Mutating a minibinder against transcription elongation factor GreAB

The target was transcription elongation factor GreAB from a Syntrophomonadaceae bacterium.

Target sequence: MGKTKLSFPVLEKLQTHLACIEEEKCQLMDRIFPHISQERADFENELENYVDQLSRFIKSAKKSETQVDSVPFVVIGSEVTVLDLKRKKPLTFKLVGPCDDSKSGCISCMSPVGRSLVLRKVDEAVSVEVPAGLFQYRVQAINM

Starting binder sequence: MSEKSKSKKELIEEVKKLIEEIFEKHEGEPEVAYEKVMKKLQELIENADLDDDEIFLLFDYAEYYELLARARENRR

The two are predicted to dock like this:
């Protein structure tokens, strides 16, 4: 119930991120899903939910004069550390947007892993299935 | 001291590039590209010394590209 404290640089970064998404949403949708489809509708709903959750968080956040990087859930553009629950091994990668290059060290927010991470909180456990099997991990850290 | 064999990191990056190239070569045919990618990944699992996490993330990368390719198709 208490408000999360955010440093000014982190809060400004989140506000800029939200504004960019809101301004580019239609172009983004058309670039990725140029045709009417259920997948387009589902992605649009997911994107709207992300925007809504991020907007509500930004409005409720308390400004802090200290350098506190305590973002409570995974946002697009953040660096995420997860623990592989079977191997007890940490993995770190940067979550990138759908139009960003998925270069070395990055995971797209649209991949199975990336989609499973969006809006996840620290200590939340997630299961992801790909053809190679089931992967179980827990979010350990989120850095902006 | 001298380690000129291909590192795991180099192999992973090479495989990611191969995935990209297969989907580019088979533009308009996402099912064909996906099948070829899956065959290549299975061959690498059998022949390369990769961790389960590394294998999983390569499949994750392939699923991302399959989604992009499918999304470009008119699916009726």
């Amino acid at each position: 119930m208490g408000k999360t404290k955010l440093s000014f640089p982190v809060l400004e970064k989140l506000q800029t991120h939200l504004a960019c998404i809101e301004e580019e949403k239609c172009q983004l949708m058309d670039r990725i899903f140029p045709h009417i489809s259920q997948e387009r509708a589902d992605f649009e709903n997911e994107l709207e939910n992300y925007v809504d959750q991020l907007s509500r968080f930004i409005k409720s956040a308390k400004k802090s004069e200290t350098q506190v990087d305590s973002v409570p859930f995974v946002v697009i553009g953040s660096e995420v550390t997860v623990l592989d629950l079977k191997r007890k091994k940490p993995l770190t990668f940067k979550l990138v947007g759908p139009c960003d290059d998925s270069k070395s060290g990055c995971i797209s927010c649209m991949s199975p892993v990336g989609r499973s991470l969006v809006l996840r909180k620290v200590d939340e456990a997630v299961s992801v299935e790909v053809p190679a099997g089931l992967f179980q991990y827990r979010v350990q850290a989120i850095n902006m | 001291m001298s380690e000129k064999s291909k590192s795991k990191k180099e192999l992973i990056e090479e495989v990611k590039k191969l995935i990209e190239e297969i989907f580019e070569k088979h533009e308009g045919e996402p099912e064909v590209a996906y099948e070829k990618v899956m065959k290549k990944l299975q061959e690498l699992i059998e022949n390369a010394d990769l961790d389960d996490d590394e294998i999983f993330l390569l499949f994750d990368y392939a699923e991302y590209y399959e989604l992009l390719a499918r999304a470009r198709e008119n699916r009726r």

All structures and outcomes here were computed, and none was tested at the bench.

1. The first step made M38Q, F59L, Y64H and N74D in the starting binder. M38 and F59 had met the target around P131, and N74 lay against target H35, while Y64 hydrogen-bonded to the target's P98 backbone and covered its S108, M110 and S111. The mutations were predicted to destabilize the complex severely. No reliable pose remained, perhaps because three side chains had given up hydrophobic surface at once.

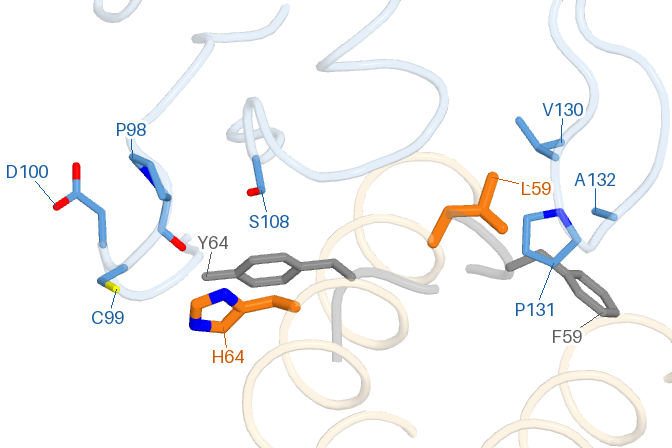
Binder Y64H and F59L near target P98, S108 and P131, with old side chains gray, new ones orange and target residues blue. In every panel, a dashed line is a polar contact in that particular model; some don't hold up in repeat predictions, and the text doesn't count them.

2. Again from the starting design came Y34V, F56M, D60I and E63M. Y34 had grazed target P131, E63 lay on target P112 and P131, and F56 sat among target V113, V128, V130 and F135. D60 hydrogen-bonded to target S111 and the V113 backbone. The modelled interaction became far weaker, and the binder could not be placed with confidence. Isoleucine cannot accept hydrogen bonds as a carboxylate does, which may have contributed.

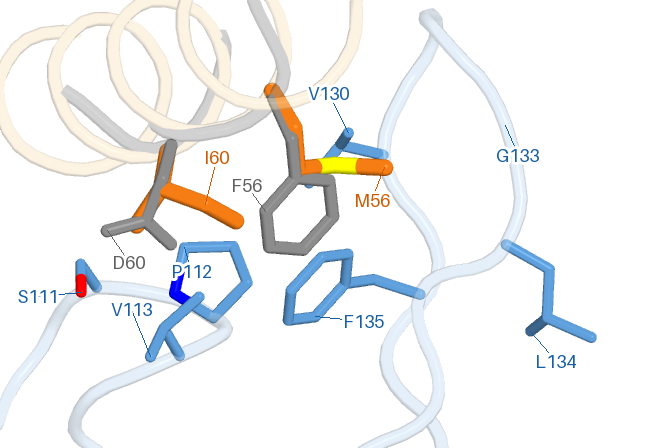
Binder F56M and D60I near target S111, V113 and F135.

3. This step combined E13K, D53S, D60E and L68I. Besides the bonds from D60, it involved E13 against target S104, D53 by target L91 and D84, and L68 just reaching target I32. Predicted binding diminished sharply, leaving no dependable pose. Glutamate preserved the charge at 60, so reach may matter there, although the other mutations could also have been responsible.

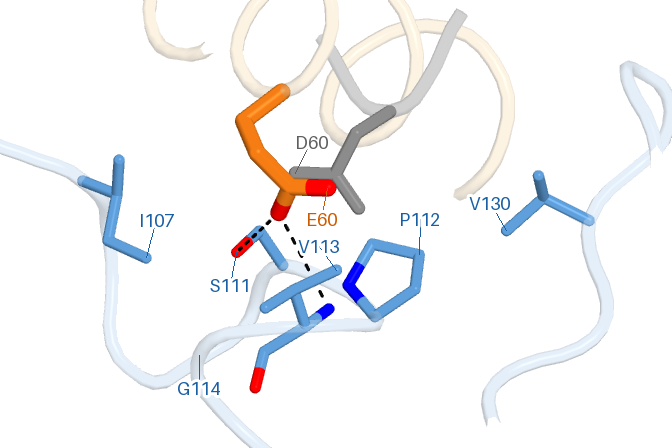
Binder D60E near target S111, P112 and V113.

4. D52N, F56H, L67S and R72H all fell on the binder's third helix. D52 had formed a salt bridge with target R87, F56 occupied the valine-rich patch, L67 touched target M110, and the R72 backbone bonded to target H35. The set was predicted to destabilize the complex greatly, and no clear arrangement emerged. Placing polar groups at two greasy contacts while removing an ion pair was a plausible cause.

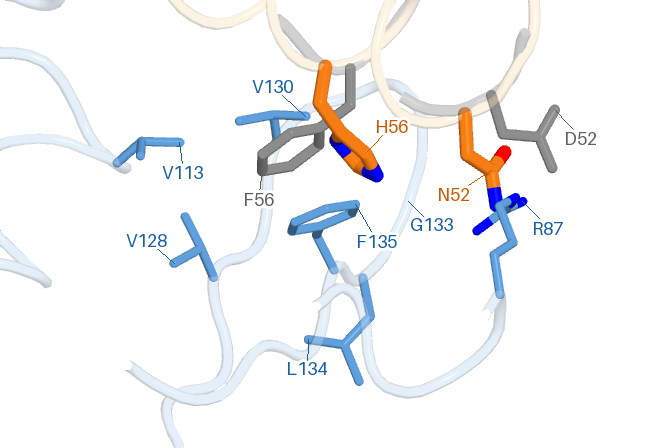
Binder F56H and D52N near target R87, V130 and F135.

5. Next, F56A and D60S were joined by Y61I and A71E, where the old residues had rested on target S102 and F33, respectively. The modelled interaction got much weaker. There was no trustworthy pose to inspect, but serine may have failed to replace the D60 hydrogen bonds, and glutamate would be a poor neighbor for a phenyl ring.

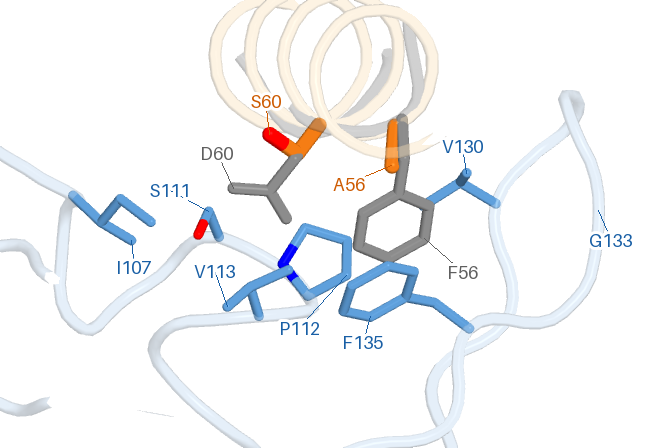
Binder F56A and D60S near target S111, V113 and F135.

6. M38R, D60H, R70Q and N74E replaced residues that had contacted the target at P131, S111 and V113, E39, and H35, in that order. They were predicted to diminish binding drastically, and the binder's position became uncertain. An imidazole may fit badly where the small carboxylate sat, and glutamine could not maintain the R70 salt bridge.

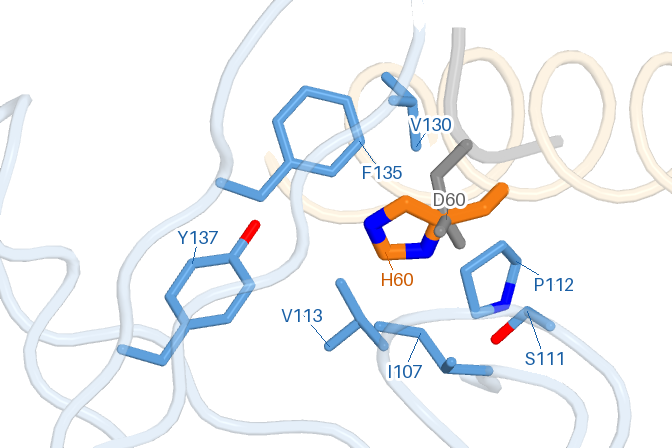
Binder D60H near target S111, P112 and V113.

7. The mutations here were Y34H, D51E, I55V and Y64K. Y34 and I55 had made little or no contact, D51 paired with target K89, and Y64 spanned target P98 and M110. The predicted complex was heavily destabilized, with no well-defined pose. Because the other changes were conservative or peripheral, exchanging the ring at 64 for a flexible cation seemed the likeliest cause.

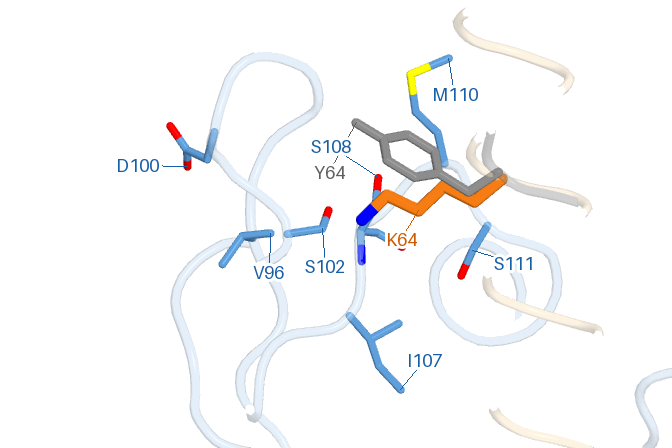
Binder Y64K near target S108, M110 and S111.

8. E13L, F56L, D60G and R70Y altered the central F56 and D60 along with the binder's partners for target S104 and E39. The modelled interaction weakened dramatically and gave no reliable geometry. Glycine has no side chain to offer target S111 and tends to loosen helices, and either effect could have mattered.

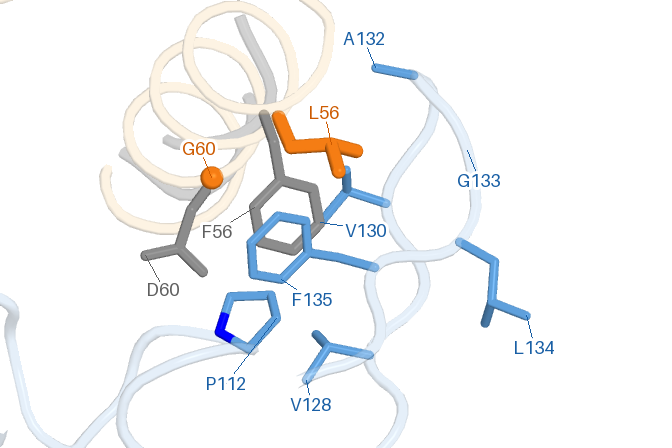
Binder F56L and D60G near target P112, V130 and F135.

9. This step introduced E13Y, F59E, N74V and R76L. F59 had covered target V130, P131 and A132, E13 and N74 touched target S104 and H35, and R76 had no regular partner. Binding was predicted to diminish, so the starting design remained the running best. V74 still met target H35, Y13 brushed target S102, and binder K16 gained hydrogen bonds nearby. However, E59 made no lasting contact and binder M38 left target P131, suggesting that this nonpolar patch disfavored a charge.

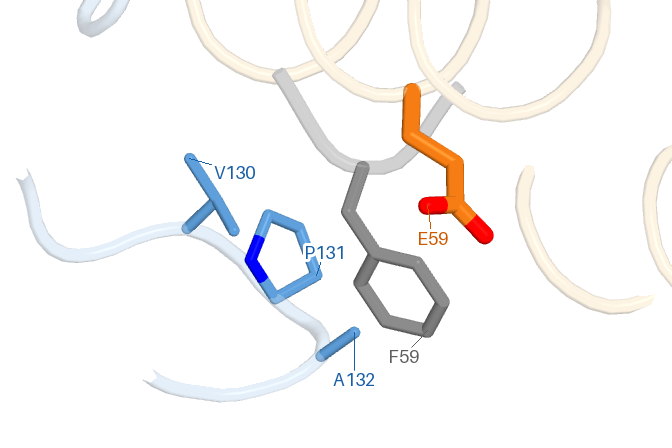
Binder F59E near target V130, P131 and A132.

10. Y34W, F59M, D60E and E63D were chemically mild exchanges, three at residues bordering target P131 and one at the aspartate bonded to target S111 and V113. They were predicted to destabilize the complex profoundly, and no convincing pose survived. D60E was shared with step 3, again hinting that an extra methylene misplaced the carboxylate.

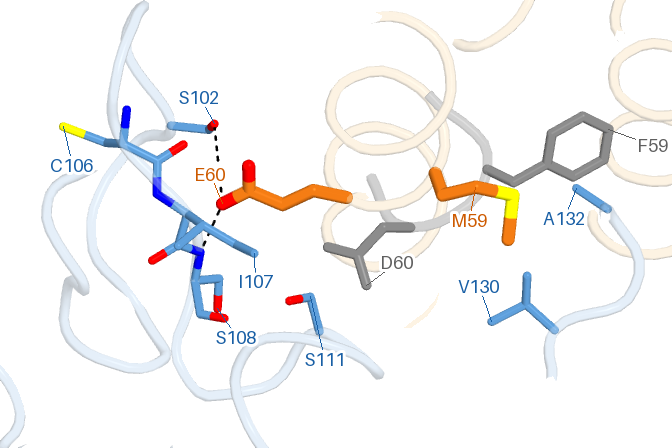
Binder D60E and F59M near target S111, V130 and A132.

11. K16R and E20K changed the first helix, and N74A and R76Q the tail. Of the old residues, only N74 had a steady contact, with target H35. The modelled interaction got stronger, and all four mutations passed into the running best. R16 hydrogen-bonded to the target's K103 backbone, while Q76 made a main-chain bond with target I36 and lay against target S37. A74 touched only lightly, and K20 had no consistent partner. The new bonds may have outweighed the loss of binder R70's salt bridge to target E39.

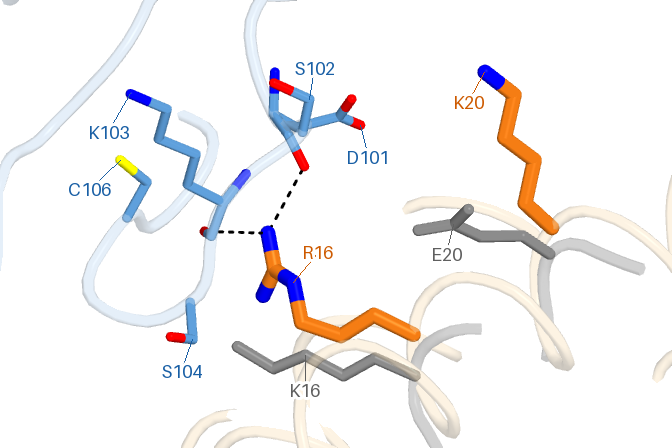
Binder K16R and E20K near target D101, S102 and K103.

12. The new running best received E13R, F59Y, Y64E and R75H. In it, E13 and R75 hydrogen-bonded to target S104 and H35, and both rings held their original sites. The combination was predicted to diminish binding and was dropped. Y59 kept the phenylalanine's contacts, and E64 found hydrogen bonds to target S108 and the C99 backbone. R13 disengaged, H75 only skimmed target H35, and salt bridges to target R87 and K89 disappeared. The new bonds probably could not repay these losses and the missing ring at 64.

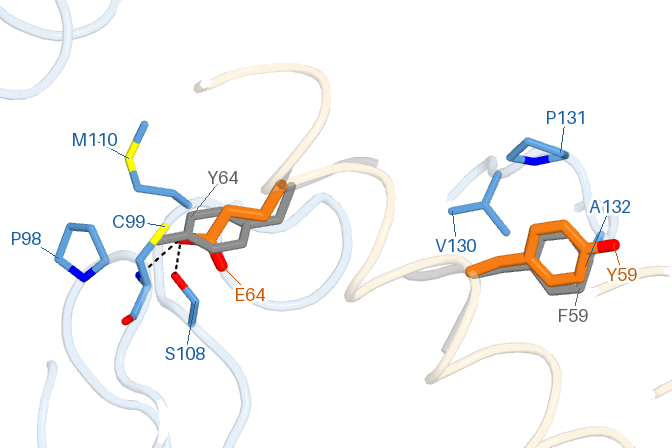
Binder Y64E and F59Y near target C99, S108 and P131.

13. Then came E29R, D53H, F59Y and L67F. E29 had no steady contact, D53 paired with target K89 and touched target L91, F59 covered target P131, and L67 met target M110. These mutations were predicted to boost binding, and the variant became the running best. H53 nestled among target L91, F93, F135 and Y137, hydrogen-bonding to that tyrosine, and F67 reached target I32 and F33 as well as M110. With R29 still free and Y59 making the same contacts as before, the gain probably came from the two new rings filling hydrophobic sites, though neither was tested alone.

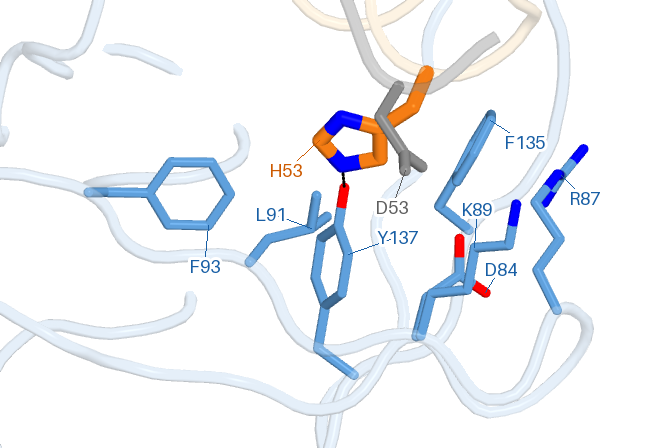
Binder D53H near target L91, F93, F135 and Y137.

14. On that background, the step made F56S, D60N, Y64R and A74M. F56 now also touched target Y137, D60 and Y64 retained their hydrogen bonds, and A74 leaned on target E39. The modelled interaction became far weaker, with no credible pose. Removing two central rings and the charge at 60 was presumably more than the surrounding contacts could offset.

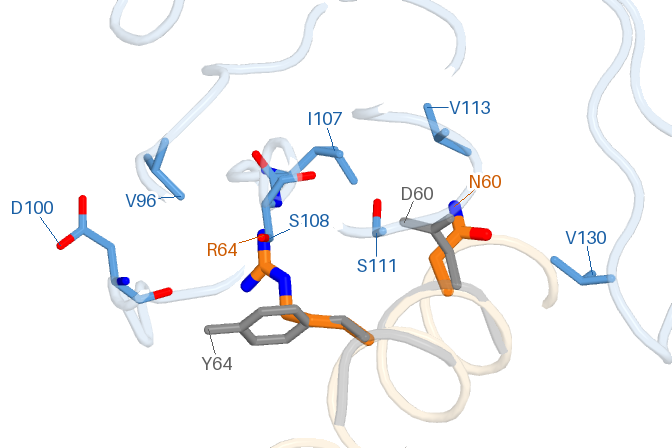
Binder Y64R and D60N near target S108, S111 and V113.

15. E13Q, Y34I, D52Y and R75H replaced residues that had, respectively, bonded to target S104, grazed target P131, paired with target R87 and bonded to target H35. They were predicted to destabilize the complex and were not kept. Y52 lay on target R87 and L91 and hydrogen-bonded to target D84, but binder H53 lost its contact with target F135 and its bond to target Y137. Q13 and I34 had no stable partners, and H75 kept only packing. Lost polar contacts and a disturbed H53 could explain the decline.

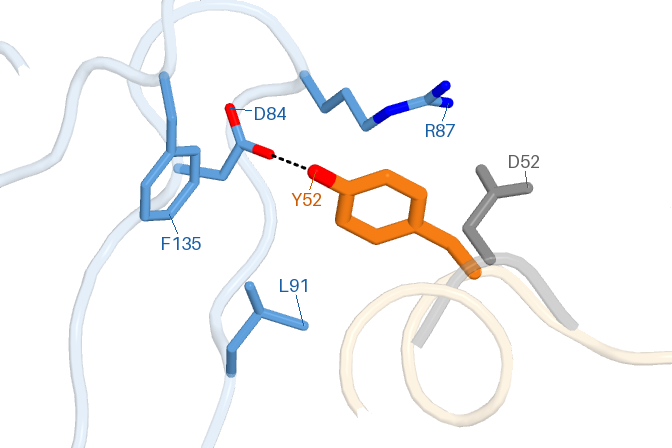
Binder D52Y near target D84, R87 and L91.

16. This step made L18E, H53N, F56L and Y65L. L18 had no regular target contact, H53 and F56 shared the surface around target F135, and Y65 hydrogen-bonded to target D101. Predicted binding was essentially unchanged, and the running best stood. N53 only brushed target L91 and Y137, L56 retained just target F135, and E18 and L65 had no steady partners. Binder R16 gained a bond to target S102, but the contacts did not explain why so much lost packing cost so little.

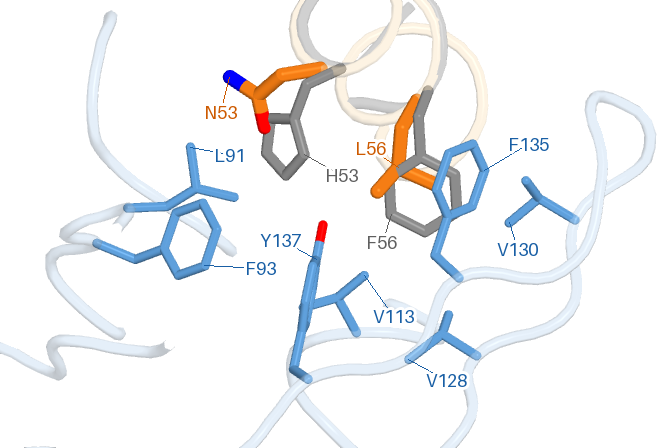
Binder F56L and H53N near target L91, F135 and Y137.

The best design overall came from step 13 and carried K16R, E20K, E29R, D53H, F59Y, L67F, N74A and R76Q. Its interface was modelled with confidence, and it was predicted to bind better than the start.

Final binder sequence: MSEKSKSKKELIEEVRKLIKEIFEKHEGRPEVAYEKVMKKLQELIENADLDDHEIFLLYDYAEYYEFLARAREARQ

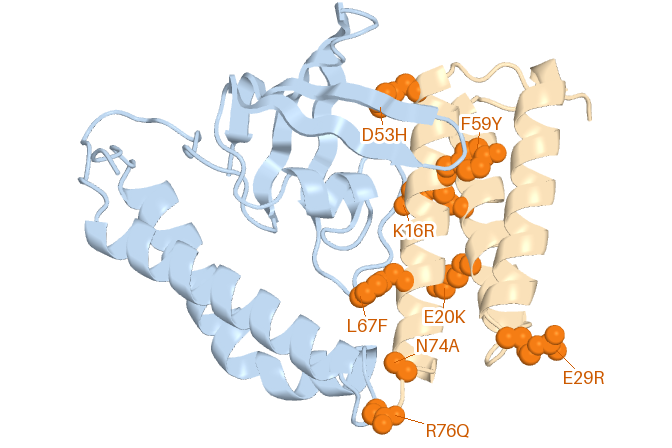
The whole final complex, with the target pale blue, the binder pale orange and side chains that differ from the start as orange spheres.

The predictions favored an interface carried by the binder's third helix, with aspartate at 60 bonding to target S111 and the V113 backbone, and tyrosine at 64 reaching the target's P98 backbone. Around them, they favored rings on hydrophobic surfaces: histidine at 53 by target F93 and Y137, phenylalanine or tyrosine at 59 over target P131, and phenylalanine at 67 against target I32, F33 and M110. Position 56 appeared to need a sizable hydrophobe, although leucine was tolerated there in one combination, along with asparagine at 53.

At the rim, the favored partners were polar: binder E13 for target S104, R16 for the target's K103 backbone, D52 for target R87, and R75 and Q76 for target H35 and I36. In the final model, binder K20, Y61 and Y65 also gathered around target D101.

The predictions argued against replacing D60, even with glutamate or asparagine, against giving up Y64, and against a small or polar residue at 56 or an acid at 59. Every step changed several residues together, so each of these preferences remains an inference.